# Mutating a nanobody against a Prevotella DUF3781 protein

The target is a DUF3781 domain-containing protein from Prevotella.

Target sequence: MIIEKLCYTELVYDRINRKLGLHLSPHEIESFVSEIIESTDDAHIQKRGKNYYVTNDAAHVRIRVNSFKYGVITVDII

Starting nanobody (VHH), numbered sequentially along the chain: QVQLQESGGGLVQAGGSLRLSCTTSGLLLGILNVSWFRQAPGEEREFVGAIRLLRGTTDYADSVKGRFTISRDNAKNTFYLQMNSLKTEDTAVYYCAAGAGSDIRSPESYDYWGQGTQVTVSS

Predicted starting complex, target first:
């Protein structure tokens, strides 16, 4: 459901690559984000303020998504 | 940054077994897949097998399926390639790689590579 509504800006692809230290294409970044969300239990998807926080401890990442427009904001290493 | 170090290569007779190790330094931050590739002289780098870290599932090239097994020891930060029923065709430099690309069989999906370990299978 969230995955079907996700949107990305050109700048977010560069940001995600920098945060993760990777060189993924835009398509690969979208696949990475989708795989993280699909593998994350609903209990670890929390709305805080205007954003969803998808926390996946196994991958050591947290994804922030705007809750109204479902724009991917960033991926943080945790 | 993830650093990878292979070990365990050597000379082994056909039909024999050998276990390669890939020791990772640091956390596997933003890494979804760890894989083994091999390259014989004059040939292109060939996919051997991979493990998907989130799901724990493995995938193998047809040429090694049933003979090779990938496993992980989290306590030692090490991935293993168990190679059984070795053939002379398995002679190559073996590399471990780590990345987050969607095509686990493509070298382009991996940003971190070890230096390689030589495996030589004699008849």
């Amino acid at each position: 459901m969230i995955i079907e509504k996700l949107c990305y800006t050109e700048l977010v692809y560069d940001r995600i690559n920098r945060k993760l230290g990777l060189h993924l294409s835009p398509h690969e970044i979208e696949s990475f984000v989708s795989e993280i969300i699909e593998s994350t239990d609903d209990a670890h998807i929390q709305k805080r303020g205007k954003n969803y926080y998808v926390t996946n401890d196994a991958a050591h990442v947290r994804i922030r998504v705007n809750s109204f427009k479902y724009g991917v904001i960033t991926v943080d290493i945790i | 940054q993830v650093q990878l170090q292979e070990s365990g290569g050597g000379l082994v007779q056909a039909g024999g077994s050998l276990r390669l190790s890939c020791t990772t330094s640091g956390l596997l931050l933003g890494i979804l897949n760890v894989s083994w590739f091999r390259q014989a002289p004059g040939e292109e780098r060939e996919f051997v097998g991979a493990i998907r870290l989130l799901r724990g599932t493995t995938d193998y090239a047809d040429s090694v399926k049933g003979r090779f097994t990938i496993s992980r020891d989290n306590a030692k930060n090490t991935f293993y390639l168990q190679m059984n029923s070795l053939k002379t065709e398995d002679t190559a430099v073996y590399y471990c790689a780590a990345g987050a690309g969607s095509d686990i069989r493509s070298p382009e999906s991996y940003d971190y590579w070890g230096q390689g370990t030589q495996v030589t299978v004699s008849s």

Every structure and outcome here comes from structure prediction, and none has been measured experimentally.

## 1. L29D

L29D replaces a hydrophobic CDR1 leucine with a short, negatively charged aspartate. The starting nanobody has no reliable placement on the target, so the leucine has no known partners.

Computed binding goes down. The variant's placement is also uncertain, leaving no contacts to explain the drop, and the starting design remains the current lead.

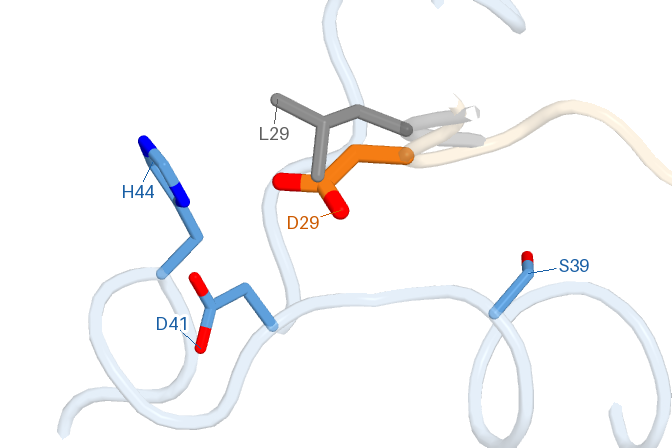
L29D near target S39, D41 and H44, with the old binder laid onto the new pose, the old side chain gray, the new one orange and target residues blue. In every panel, a dashed line is a polar contact in that particular model; the discussion ignores those that don't recur across predictions.

## 2. G30L

G30L adds a branched side chain at a CDR1 glycine whose contacts are likewise undefined.

The modelled interface deteriorates, and the mutation is dropped. The binding mode is still unresolved. Leucine may demand too much room or restrict the backbone, but that is only a guess.

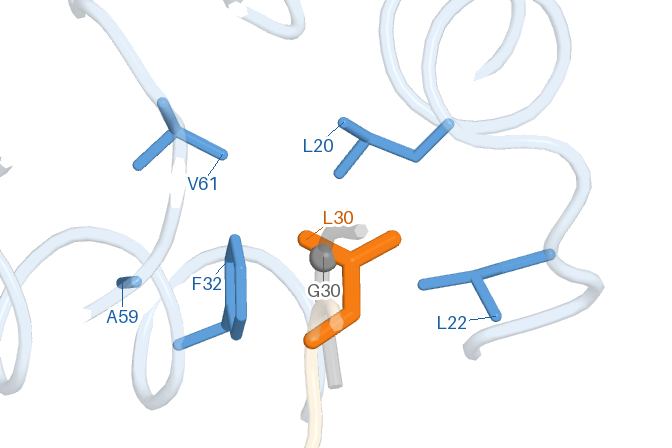
G30L with target L20, L22, F32, A59 and V61.

## 3. G101D

In CDR3, G101D puts an acidic side chain on another glycine with no established target neighbors.

This sends computed binding down, so glycine stays. Without a dependable pose, the effects of charge, size and lost flexibility can't be separated.

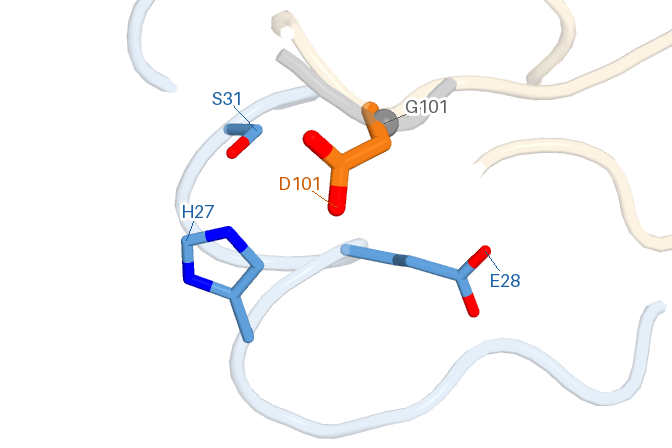
G101D near target H27, E28 and S31, with the old binder laid onto the new pose.

## 4. S102K

Next door, S102K swaps a small polar serine, also without assignable contacts, for a long, positively charged lysine.

Computed binding is essentially unchanged. The nanobody still has no convincing position on the target, and the mutation is not kept.

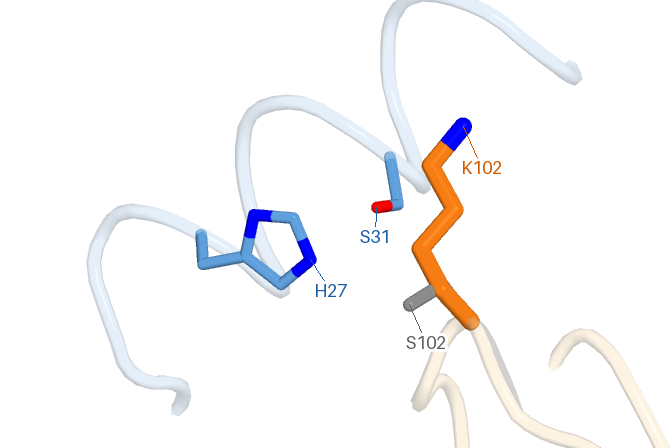
S102K with target H27 and S31.

## 5. Y112F

Y112F removes the hydroxyl from a CDR3 tyrosine while keeping its aromatic ring. What the tyrosine touches is unknown.

The modelled interface improves, and the nanobody now takes up a well-defined pose. F112 rests against L22 in a target loop. A plausible reason is that a purely hydrophobic ring suits this leucine, whereas burying a hydroxyl without a hydrogen-bond partner is costly. Y112F becomes the current lead.

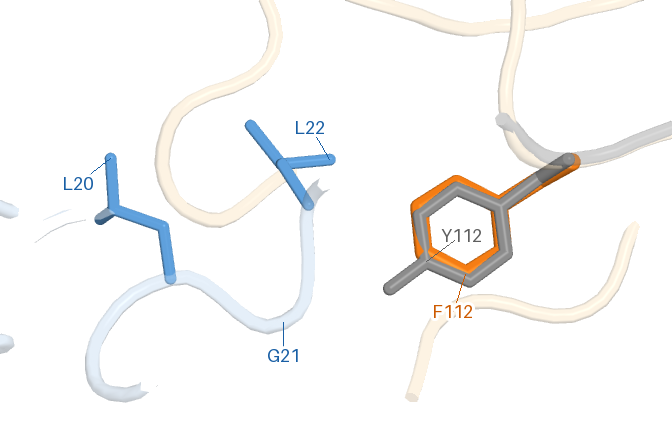
Y112F with target L20, G21 and L22.

## 6. L27I

The binder's L27, in CDR1, lies against H60 on a target strand. L27I keeps its size and hydrophobicity but moves the branch closer to the backbone.

Computed binding goes down, and the mutation is discarded. I27 still touches H60, so the contacts don't account for the loss. Beta-branching may suit this stretch of loop less well.

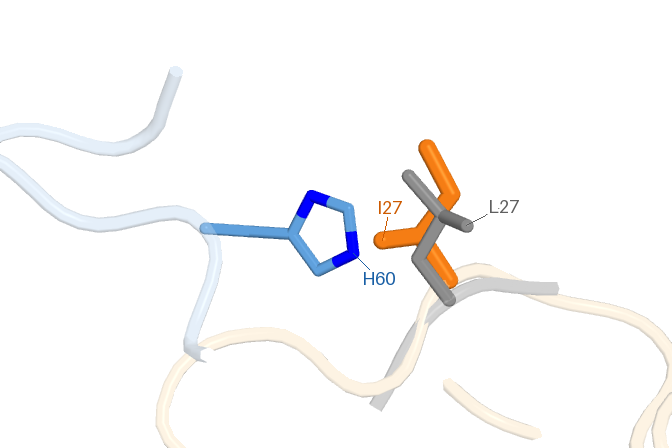
L27I with target H60.

## 7. L54Q

L54Q trades a CDR2 leucine for a polar glutamine. The leucine packs against E35, I36 and S39 on a target helix.

Up goes computed binding. Q54 keeps the packing with E35 and S39, gives up I36, and forms hydrogen bonds to S39 and to N56 on a target strand. This patch is largely polar, so an amide that can both donate and accept hydrogen bonds probably fits better than a hydrocarbon. The current lead is now Y112F/L54Q.

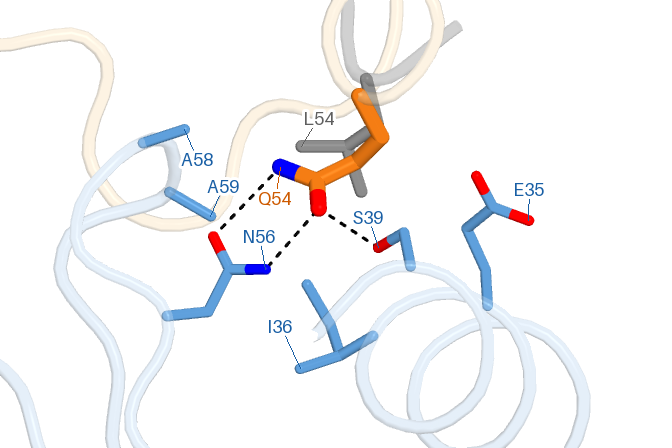
L54Q with target E35, I36, S39, N56, A58 and A59.

## 8. D111L

The binder's D111, in CDR3, packs against target L22 and hydrogen-bonds to both the backbone and side chain of target H23. D111L substitutes a nonpolar residue of similar shape.

The modelled interface deteriorates sharply, and the pose is no longer trustworthy. Leucine might look like a good partner for L22, but its side chain cannot hydrogen-bond to H23. Those bonds probably anchor CDR3, and aspartate is retained.

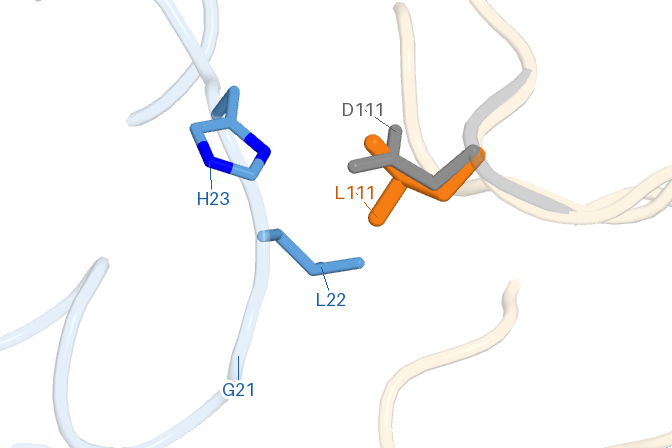
D111L near target G21, L22 and H23, with the variant laid onto the earlier design's pose.

## 9. L32K

L32K introduces a positive charge in CDR1, where the binder's leucine sits against F32 and E35 of the target helix.

Computed binding goes down steeply, and the prediction loses its clear binding mode. A salt bridge to E35 is conceivable, but a snug hydrophobic fit against F32 seems to matter more, and burying a charge there would be expensive. Leucine stays.

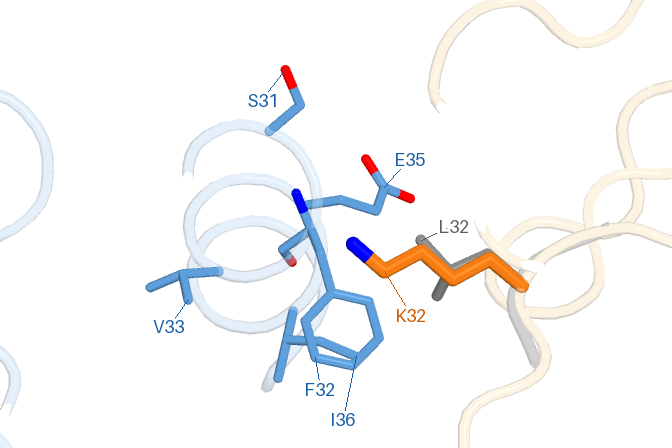
L32K near target S31, F32, V33, E35 and I36, with the variant laid onto the earlier design's pose.

## 10. Q54Y

Q54Y places a large aromatic residue in CDR2, where glutamine packs with target E35 and S39 and hydrogen-bonds to S39 and N56.

The result is a large deterioration of the modelled interface. Y54 packs against target I36 and A59 instead, the glutamine's hydrogen bonds are gone, and the nanobody shifts. Binder L32 gains contact with target S31, but binder L29 leaves H60, G30 loses its backbone hydrogen bond with A59, and S102 loses its hydrogen bond to E28. The ring is probably too bulky for a site that accepts leucine and prefers glutamine, so Q54 is kept.

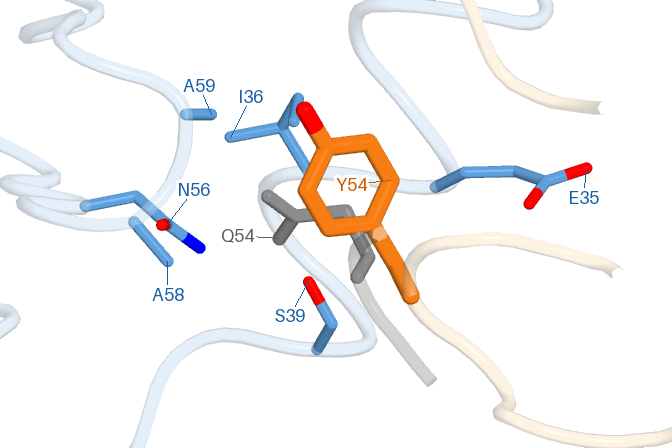
Q54Y with target E35, I36, S39, N56, A58 and A59.

## 11. G30F

In the current lead, G30 of CDR1 makes a backbone-to-backbone hydrogen bond with A59 in a target loop. G30F adds a bulky ring at this point.

Computed binding goes down a long way, and the variant can't be placed with confidence. Together with G30L, this suggests that the close backbone approach depends on glycine's small size or flexibility. The mutation is rejected.

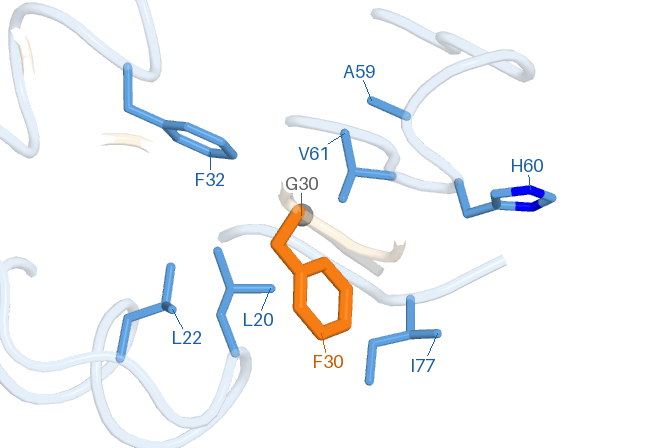
G30F with target L20, L22, F32, A59, H60, V61 and I77.

## 12. L28S

The binder's L28, in CDR1, only grazes target A59 and H60. L28S makes it small and polar.

The modelled interface deteriorates badly, and no reliable pose remains. Such light contacts don't explain so large an effect. The leucine may support the shape of CDR1 from within the nanobody, and it stays in the current lead.

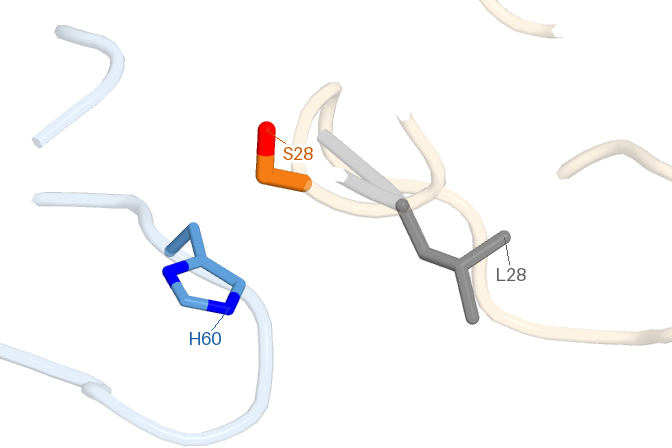
L28S with target H60.

## 13. L29P

L29P puts proline into CDR1, replacing a leucine that packs against the target's strand residues H60 and I77.

Computed binding goes up substantially. P29 keeps the contact with I77 and loses the one with H60, so extra contacts aren't the explanation. Proline restricts the backbone and may hold the loop in a binding-ready shape beside G30. It also offers I77 a nonpolar surface, which the aspartate of trial 1 could not. The current lead becomes Y112F/L54Q/L29P.

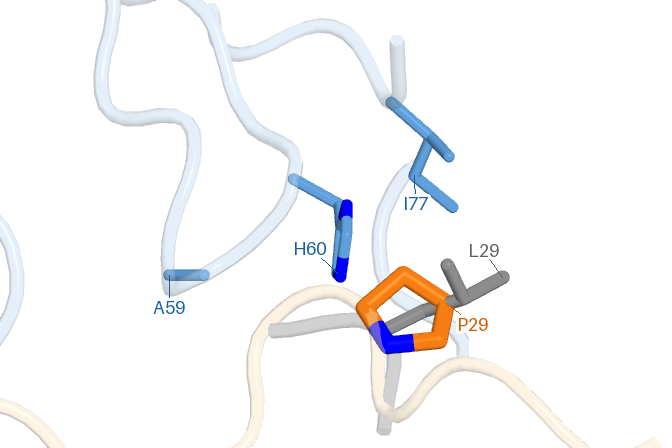
L29P with target A59, H60 and I77.

## 14. L32I

L32I exchanges the CDR1 leucine lying against target F32 and E35 for its beta-branched isomer.

With this swap the modelled interface deteriorates. I32 still meets F32 but no longer reaches E35. The penalty is milder than with lysine, which suggests that hydrophobicity is part of the requirement and leucine's shape supplies the rest. L32 is retained.

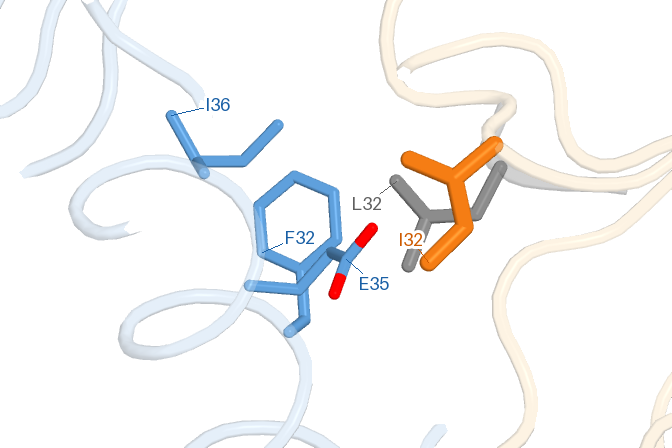
L32I with target F32, E35 and I36.

## 15. G101L

G101 in CDR3 makes only glancing contact with target L24 and E28. G101L gives it a sizeable hydrophobic side chain.

Computed binding goes down heavily. L101 does pack against L24 and E28, but binder A100 moves from L24 to target F32. Over in CDR2, Q54 loses its packing with E35, and R55 loses its salt bridge to E38. The added bulk appears to disturb the fit along the helix. Aspartate was also unfavorable here, consistent with a need for glycine, which stays.

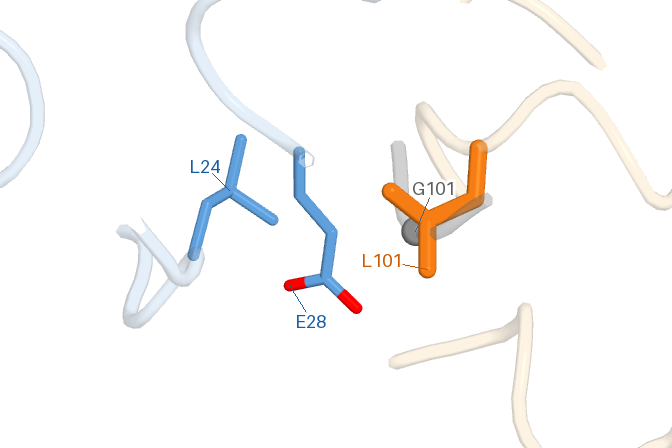
G101L with target L24 and E28.

## 16. L27K

L27K replaces the CDR1 leucine resting on target H60 with lysine.

The modelled interface holds about steady. K27 also packs against H60, perhaps through its hydrocarbon stem while the charged tip stays in water. Since isoleucine did worse, the shape near the backbone may count for more here than charge. With no gain, the current lead is unchanged.

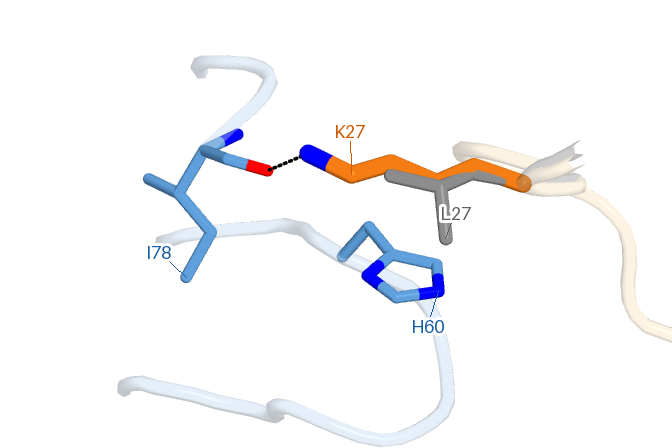
L27K with target H60 and I78.

## The resulting design

The best design overall carries L29P/L54Q/Y112F. Its computed binding is far above that of the starting nanobody, and its interface is predicted with confidence.

Final sequence: QVQLQESGGGLVQAGGSLRLSCTTSGLLPGILNVSWFRQAPGEEREFVGAIRLQRGTTDYADSVKGRFTISRDNAKNTFYLQMNSLKTEDTAVYYCAAGAGSDIRSPESYDFWGQGTQVTVSS

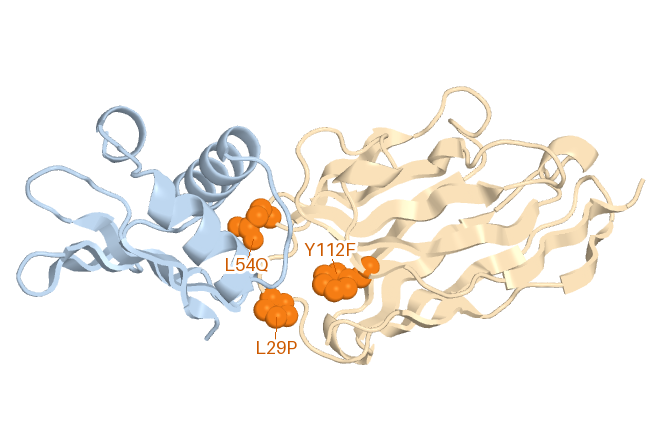
The final complex, with the target pale blue, the binder pale orange and the side chains that differ from the start as orange spheres.

## What the predictions favor for this target

In CDR1, the predictions favor proline at 29 against target I77, glycine at 30 for the backbone hydrogen bond with A59, and leucine at 32 against target F32 and E35. Position 27 takes leucine or lysine against H60, and leucine at 28 is worth keeping despite its faint contact.

In CDR2, they favor a medium-sized polar residue, glutamine, at 54 to hydrogen-bond with target S39 and N56. Beside it, R55 forms salt bridges with E35 and E38, although it was never mutated.

In CDR3, they favor aspartate at 111 for hydrogen bonding to target H23 and phenylalanine at 112 for packing on L22. Glycine at 101 appears to let binder A100 rest on target L24 and S102 hydrogen-bond through its backbone to E28.

The changes to avoid, by the same predictions, are bulk at 30 or 101, tyrosine at 54, aspartate at 29 or 101, lysine at 32, isoleucine at 27 or 32, serine at 28, and a nonpolar replacement for D111.